# Minibinder substitutions against Ignatzschineria PhnN

The target was the phosphonate metabolism protein/1,5-bisphosphokinase (PRPP-forming) PhnN from Ignatzschineria.

Target sequence: MKRFAYYIMGPSGAGKDSVMAEVSRHFGEQISRPTRYITRKQAVSDAEQHNVLSANTFEEFAEKSCFSLYWEANGFYYGYDKQWLRDLESGKIVLLNGSRSYWEVAKKRHGDQLCPIYLDLSLENQTARLTGRGRESAEEITARISRSAELQHIANHEEIHHLNADQPLESVVKDFIALLLSHSQNQRN

Starting binder: QLTPEEQFRAFIESFDEWRRKVLRVLREQLAGGPPPERRKQIKVVMRLIKARFKEKKDEFAKEAREQ

Predicted complex (target, then binder):
């Protein structure tokens, strides 16, 4: 049976990490949420634990083809090793923290193994949530809002499954669970 | 196929729409009476959004003239 790793994308403020955490809690051991390798510092506010590497070590791993997926964002590198491919073969549901700017490369590398999910968030709600959180600088907020305008075109790819992130978190989670269950039912038949 | 002039007009209209939308949302947040610290942040973000729109508009106009 064919299984998908779910490549989850969305603008800053869409609640991507919270959605992934709640969906993972719902499915328990049926879900794999692989650990990312990152070159930025692990933040206290991060919802998931990361493998922190120096830039030099990350580059060495990339040169040795240790990463199935790797990308750059805001001057830092991010990657997934190959463990999620094995988890997928074992029959687990795999959730990946995706990058909008990397989607076209990820699709080329892993085509049929990835199911792209996009959390739709209106510009109105993105701006309100970012200014409502009170932790980001005005420069950071401006950059995140501007990046969403620049990357809006990624959401228009026909293969993408859309979830409405303008809803409350629990409604977004319910919609994603329903999508996952519909894929499980189709595979049983 | 769009001419350079048509591409410039479409870009400006899209970016102006984005600017107006963001500024409207931020003005509504100010009207809600936020705490002083958040009010200051919102005002700075509004200024930065206006500057970024002007910066991009000027860049595109310069590139269009150089063609």
């Amino acid at each position: 049976m064919k299984r998908f790793a779910y490549y989850i994308m969305g603008p800053s403020g869409a609640g991507k990490d919270s959605v992934m955490a709640e969906v993972s809690r719902h499915f328990g051991e049926q879900i794999s949420r692989p650990t990312r390798y990152i070159t930025r510092k692990q933040a206290v506010s991060d919802a998931e634990q990361h493998n922190v590497l120096s830039a030099n070590t990350f580059e060495e791993f990339a040169e040795k083809s240790c990463f199935s997926l790797y990308w750059e964002a805001n001057g830092f590198y991010y990657g997934y090793d190959k463990q999620w491919l094995r988890d997928l073969e074992s029959g687990k549901i795999v959730l990946l923290n995706g990058s909008r700017s990397y989607w076209e490369v990820a699709k080329k590398r892993h085509g049929d193994q990835l199911c792209p999910i996009y959390l739709d968030l209106s510009l109105e709600n993105q701006t309100a949530r970012l200014t409502g959180r009170g932790r980001e600088s005005a420069e950071e907020i401006t950059a995140r809002i501007s990046r969403s305008a620049e990357l809006q075109h990624i959401a228009n790819h026909e293969e993408i499954h859309h979830l409405n992130a303008d809803q409350p978190l629990e409604s977004v989670v319910k919609d994603f669970i329903a999508l996952l269950l519909s894929h499980s039912q189709n595979q049983r038949n | 196929q769009l001419t350079p002039e048509e591409q410039f007009r479409a870009f400006i209209e899209s970016f102006d729409e984005w600017r107006r939308k963001v500024l409207r949302v931020l003005r509504e947040q100010l009207a809600g009476g936020p705490p002083p610290e958040r009010r200051k942040q919102i005002k700075v973000v509004m200024r930065l959004i206006k500057a970024r729109f002007k910066e991009k508009k000027d860049e595109f106009a310069k590139e269009a003239r150089e063609q």

All structures and binding outcomes described here were predicted by computer, and none was measured.

## Trial 1: V22L

Predicted binding after V22L was far weaker. V22, on the binder's first helix, had rested against target L123, and with leucine there the binder could not be placed reliably. Both side chains are hydrophobic, so the trouble may have been fitting a longer, differently branched one into a tight space. The starting design remained the parent sequence.

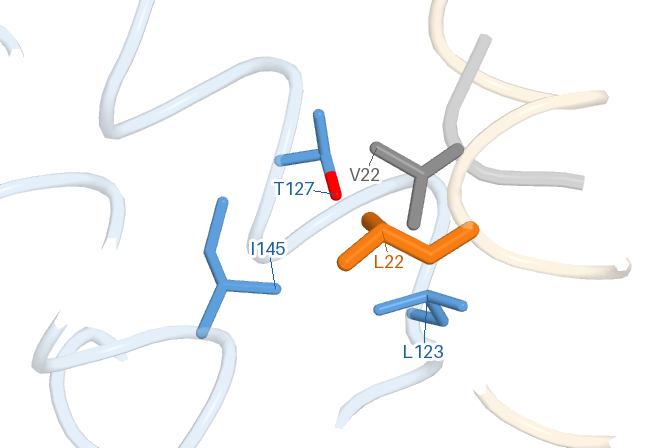
V22L beside target L123, T127 and I145, with the old side chain in gray, the new one in orange and target residues in blue. Dashes in these pictures mark polar contacts in a single prediction; only those that persist from model to model count as bonds in the text.

## Trial 2: W18Q

The W18Q variant was predicted to bind more strongly. On the first helix, tryptophan had covered target L123, I145 and A149, and glutamine kept L123 and A149. Elsewhere, binder F15 now reached target A149, binder I49 met target I145, and binder F53 met target S146. Removing the bulky ring may have let both helices settle closer. W18Q was carried forward.

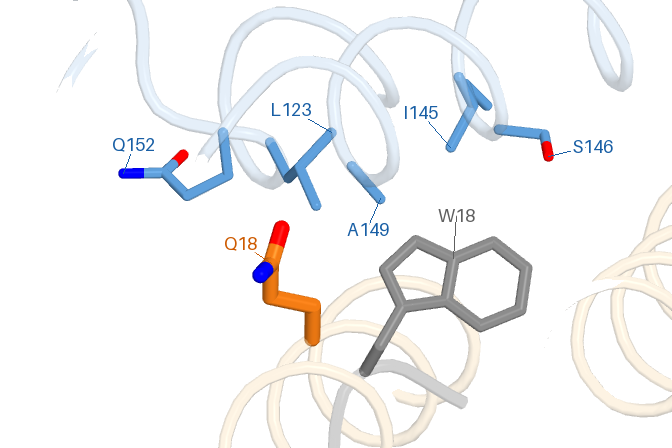
W18Q with target L123, I145, S146, A149 and Q152.

## Trial 3: Q18E, Q29E, Q41F and R52Y

Together, Q18E, Q29E, Q41F and R52Y sharply decreased the binder's predicted affinity, leaving no dependable model of the complex. In the parent sequence, Q18 lay against target L123 and A149, and Q29 hydrogen-bonded to target T131. On the second helix, Q41 grazed target E136 and I141, and R52 touched target T142. Adding negative charge and removing an arginine may have suited this glutamate-rich surface poorly, but no single substitution could be blamed.

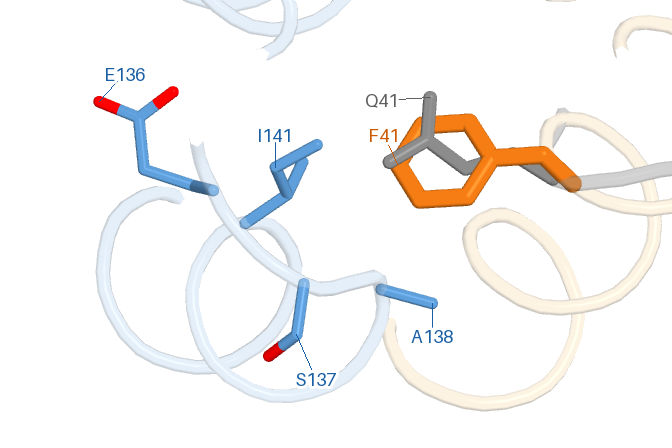
Q41F near target E136, S137, A138 and I141, with the variant overlaid on the parent's pose.

## Trial 4: F15H, Q18D, V22G and R38G

With F15H, Q18D, V22G and R38G installed, the design was expected to be a far inferior binder, and its position on the target became uncertain. Binder F15, Q18 and V22 had together covered target L123, I145 and A149, while binder R38 hydrogen-bonded to the backbone of target T131 and G132. The glycines removed side chains and could have loosened the helices, and aspartate brought charge to a hydrophobic patch. Any of these might have contributed.

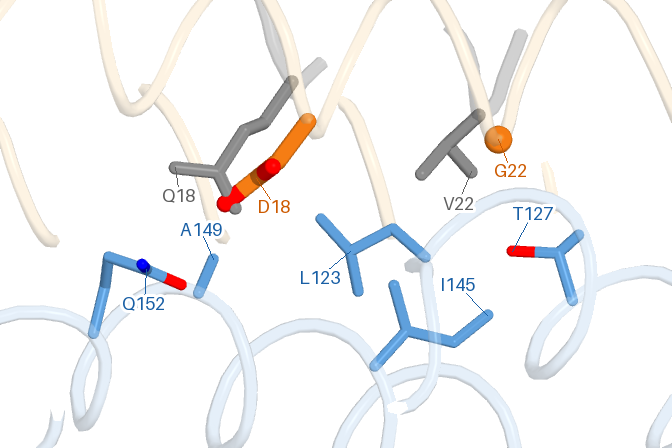
Q18D and V22G superimposed on the parent's pose, with target L123, T127, I145, A149 and Q152.

## Trial 5: V22H, Q29L, V45Y and K56N

The combination of V22H, Q29L, V45Y and K56N greatly reduced modelled binding, and no trustworthy arrangement emerged. Rings replaced binder V22, which had touched target L123 and I145, and binder V45, which had touched target A138 and I141. Leucine could not make Q29's hydrogen bond to target T131, nor asparagine K56's salt bridge to target E150. Crowding at position 22 would fit the V22L result, though it was not isolated here.

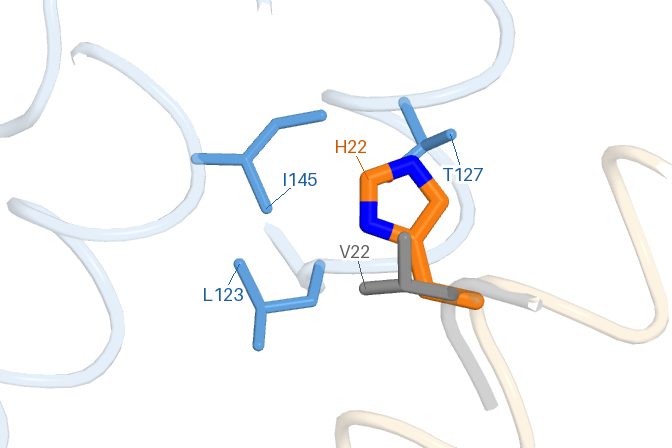
V22H laid onto the parent's pose beside target L123, T127 and I145.

## Trial 6: V45L and K56M

Computed binding after V45L and K56M was stronger. Both lay on the second helix. Like valine, L45 sat against target A138 and I141. M56 gave up lysine's salt bridge to target E150 but still lay along that residue and also reached target S146. Binder V44 lost its packing on target A138, as did binder F53 on target S146. Snugger hydrophobic packing may have outweighed these losses, although the credit could not be divided. Both substitutions entered the parent sequence.

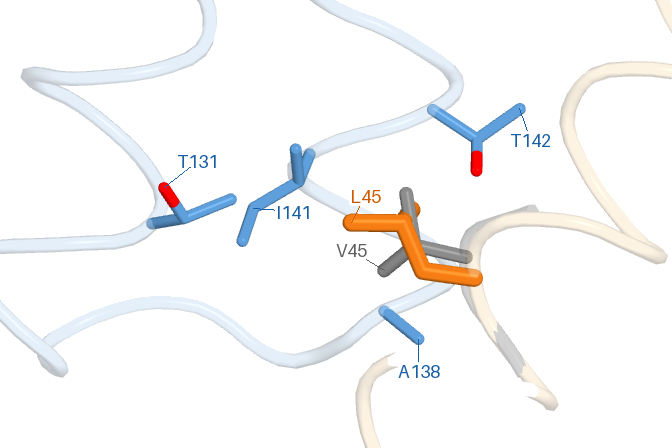
V45L among target T131, A138, I141 and T142.

## Trial 7: K21A, V22K, L26N and R52K

The variant with K21A, V22K, L26N and R52K was predicted to bind much less strongly and had no reliable docked position. Binder K21 had touched target E124, L26 target T127, and R52 target T142 and S146. Lysine at 22 put a long, charged side chain where valine had met target L123 and I145. That was a plausible cause, as was the polar replacement of L26, but their effects were not separated.

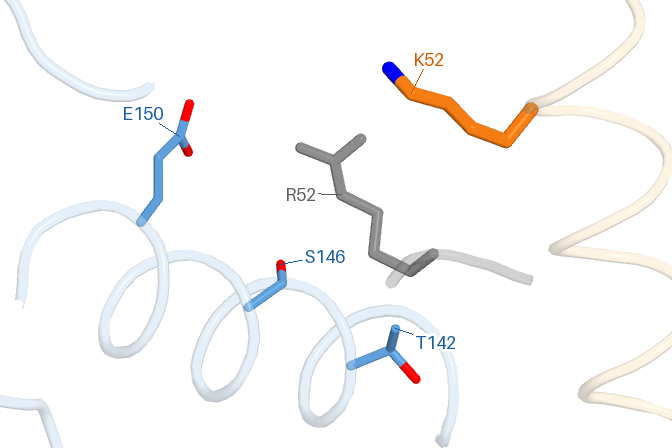
R52K near target T142, S146 and E150, shown on the parent's pose.

## Trial 8: E5A, E17R, K21A and E28R

Within the binder, E5A, E17R, K21A and E28R left predicted affinity about the same. Positions 5, 17 and 28 on the first helix had no steady contact with the target before or after. A21 touched target E124 as lysine had, suggesting that the long side chain was dispensable. Making the binder more positive at these sites brought no evident benefit, and the substitutions were not kept.

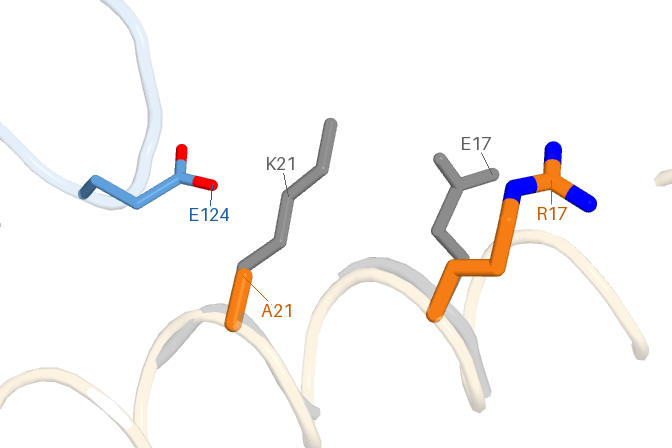
K21A and E17R with target E124.

## Trial 9: R52E

With R52E installed, the design was expected to be an inferior binder. Glutamate lay against target T142 and S146 just as arginine had, so the contacts alone did not explain the decline. Charge might: target E150 was nearby, had formed a salt bridge with R52 in the starting design, and would tend to repel a glutamate. R52 stayed.

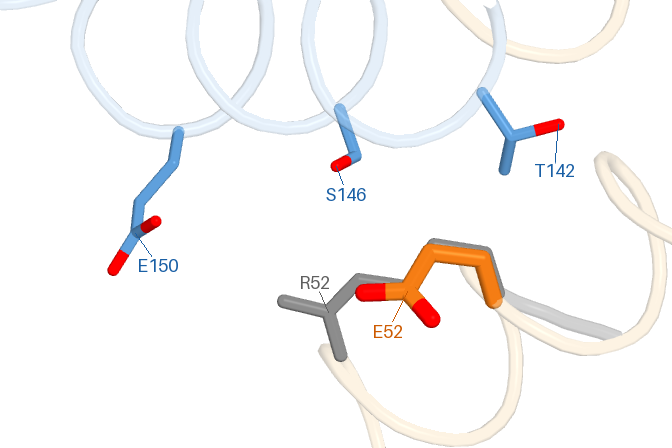
R52E alongside target T142, S146 and E150.

## Trial 10: Q41F

Q41F essentially left modelled binding as it was. Glutamine, early in the second helix, had no persistent target contact in this parent sequence, whereas phenylalanine lay across target S137, A138 and I141. The added contact brought no clear gain, perhaps because it was at the rim of the interface. The substitution was not retained.

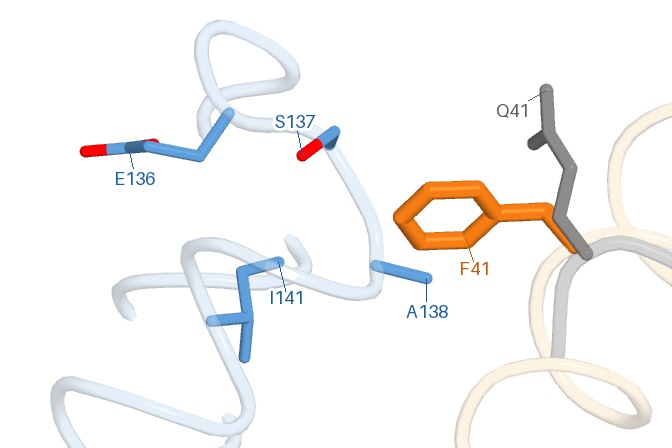
Q41F with target E136, S137, A138 and I141.

## Trial 11: F15Y

Predicted binding after F15Y was about the same. Either aromatic ring rested on target A149, and tyrosine's hydroxyl found no new partner, so the ring appeared to be the useful part. The parent sequence kept F15.

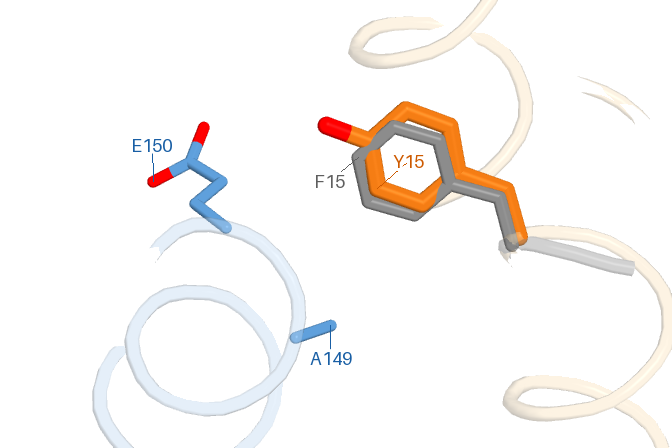
F15Y next to target A149 and E150.

## Trial 12: K21H and L26Q

The K21H and L26Q variant was computed to bind far less strongly, with no convincing placement on the target. K21 had touched target E124, and L26 had lain against target T127. Since position 21 had tolerated alanine, losing the hydrophobic leucine was the likelier cause, although a histidine ring could have brought its own problems.

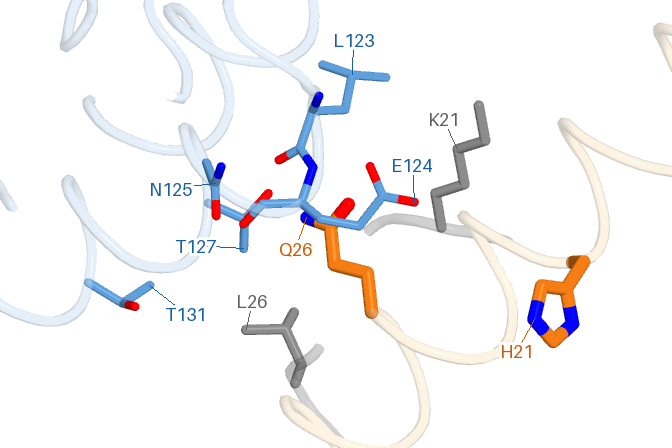
L26Q and K21H overlaid on the parent's pose, with target L123, E124, N125, T127 and T131.

## Trial 13: R24K and R52Q

Together, R24K and R52Q decreased the binder's predicted affinity. R24, on the first helix, had formed a salt bridge with target E124, but the shorter lysine held no steady contact despite its positive charge. Q52 kept target T142 and lost S146. Arginine's reach may have mattered at either site or both, and the parent sequence kept both arginines.

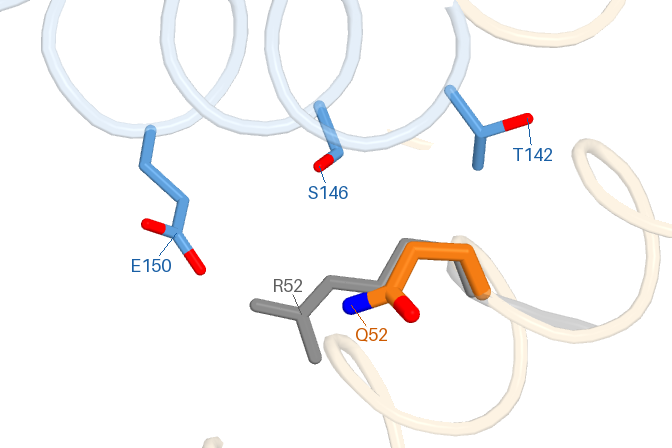
R52Q with target T142, S146 and E150.

## Trial 14: Q29K

With Q29K installed, the design was expected to be a roughly equivalent binder. Glutamine's hydrogen bond to target T131 gave way to lysine lying against target A128 and T131, and binder L45 gained contact with target T142. The hydrogen bond therefore seemed replaceable by packing. Q29K was not carried forward.

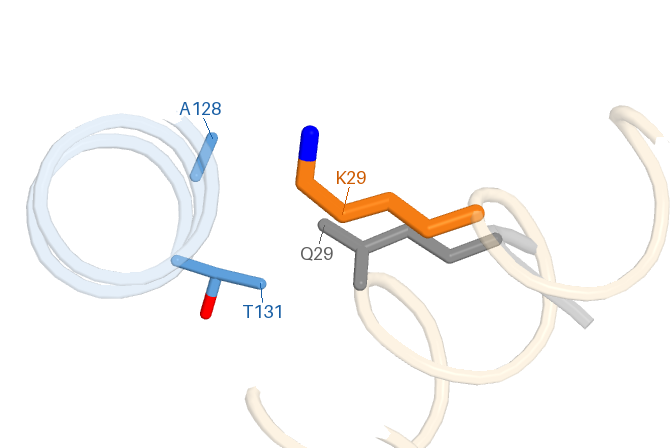
Q29K beside target A128 and T131.

## Trial 15: S14Q, F15Y, K21A and V44K

The combination of S14Q, F15Y, K21A and V44K boosted modelled binding. Q14 brushed target Q152, where serine had made no steady contact. Y15 stayed on target A149, and A21 on target E124. V44 had only grazed target A138, whereas K44 lay against it and formed a salt bridge with target E139.

F15Y had been neutral alone, and K21A had been part of a neutral set. The new charge pair was thus an appealing explanation, but V44K was never tried by itself. All four substitutions joined the parent sequence.

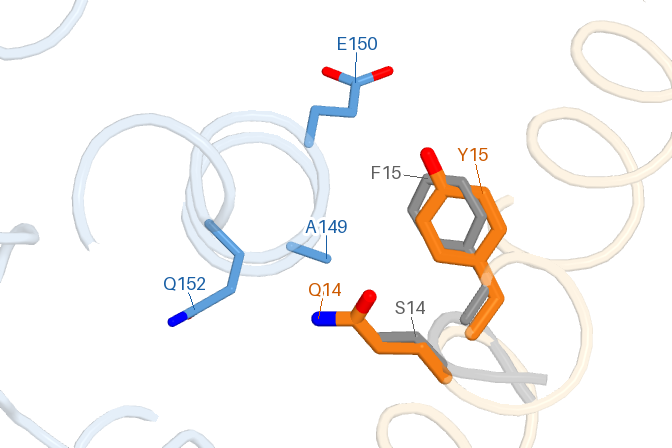
F15Y and S14Q near target A149, E150 and Q152.

## Trial 16: Y15L, Q18L, L26S and Q29L

Computed binding after Y15L, Q18L, L26S and Q29L was far weaker, and the complex could not be modelled with confidence. Leucines replaced the binder's ring on target A149, its glutamine on target L123 and A149, and its hydrogen bond donor to target T131. Serine shortened the side chain facing target T127. As with asparagine and glutamine, a polar residue at 26 accompanied a large decline, but again alongside other substitutions.

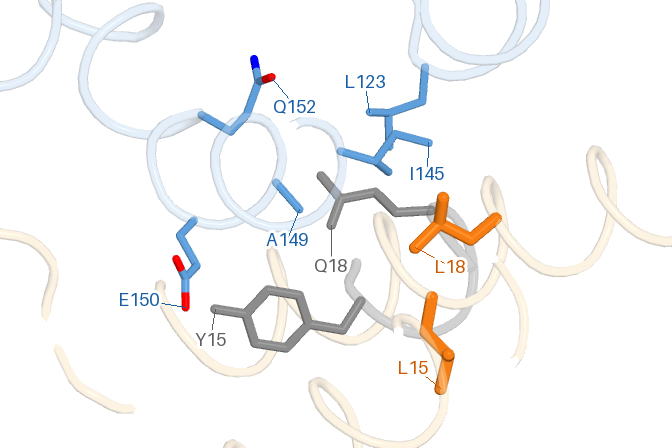
Q18L and Y15L placed on the parent's pose, with target L123, I145, A149, E150 and Q152.

## Trial 17: I49Y

The I49Y variant was predicted to bind much less strongly. Isoleucine on the second helix had sat against target T142 and I145, and tyrosine kept only T142. Binder Y15 and F53 also lost target A149, and binder R52 lost target S146. These wider losses suggested that the large ring propped the binder away from the target helix. I49 was kept.

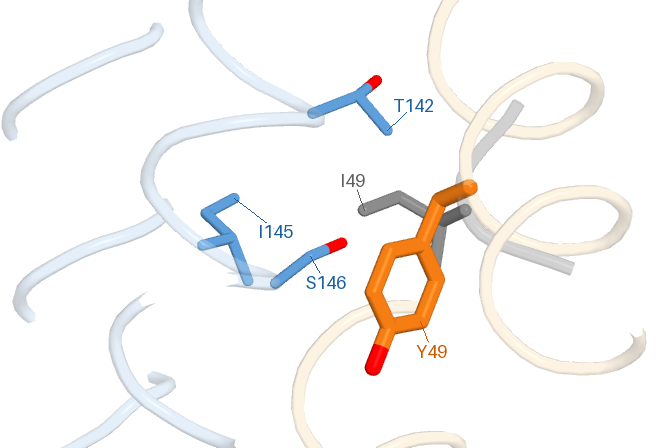
I49Y against target T142, I145 and S146.

## Trial 18: Q18W and V25Y

Within the binder, Q18W and V25Y greatly decreased predicted affinity. W18 kept target L123 and A149 and added Q152, while Y25 touched target E124, T127 and A128, as valine had. However, binder A21 lost target E124, Q29 lost its hydrogen bond to target T131, and F53 lost target A149. Binder E28 also came close to the like-charged target E124.

The rings may have shifted the first helix out of place. Tryptophan had already fared worse than glutamine at 18, but the share due to V25Y was unknown. Neither was kept.

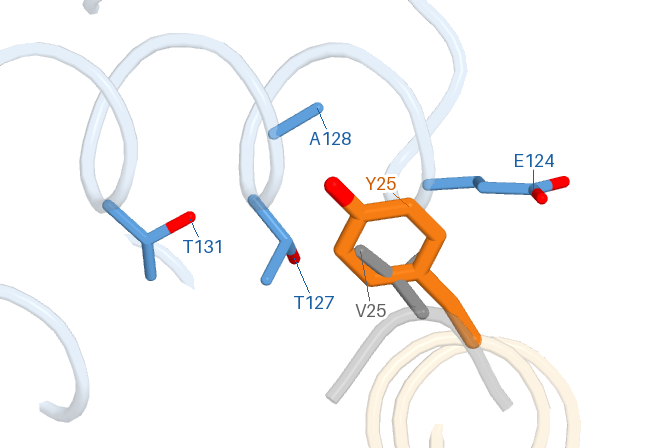
V25Y with target E124, T127, A128 and T131.

## The final design and what the target favored

The best design came from trial 15 and carried S14Q, F15Y, W18Q, K21A, V44K, V45L and K56M. It was predicted to bind far more strongly than the starting design, through a confidently modelled interface.

Final binder: QLTPEEQFRAFIEQYDEQRRAVLRVLREQLAGGPPPERRKQIKKLMRLIKARFKEMKDEFAKEAREQ

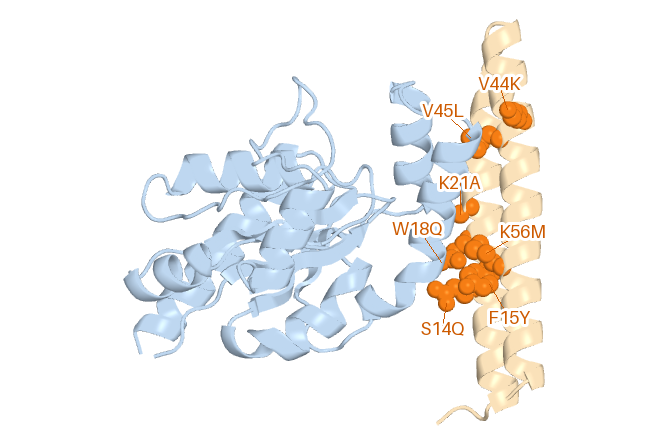
The whole final complex, with the target in pale blue, the binder in pale orange and side chains that differ from the start as orange spheres.

The predictions favored a close-fitting aliphatic center against the target's helices. Binder V22 covered target L123 and I145, V25 and L26 met target T127, and L45, L48 and I49 lined the target stretch from A138 to I145. Near target A149, they preferred glutamine to tryptophan at binder position 18 and accepted phenylalanine or tyrosine at 15, with binder F53 and M56 packing nearby.

Around this center, the favored design paired positive side chains with target glutamates: R24 with E124, K44 with E139 and R52 with E150. Binder Q29 and R38 hydrogen-bonded to target T131, although lysine served about as well at 29.

The clearest things to avoid were extra bulk at binder positions 18, 22 and 49 and negative charge at 52. Polar residues at 26 and a ring at 25 were also suspect, though seen only in combinations. Extra packing at 41 and positive charge at sites out of contact with the target gave no predicted gain.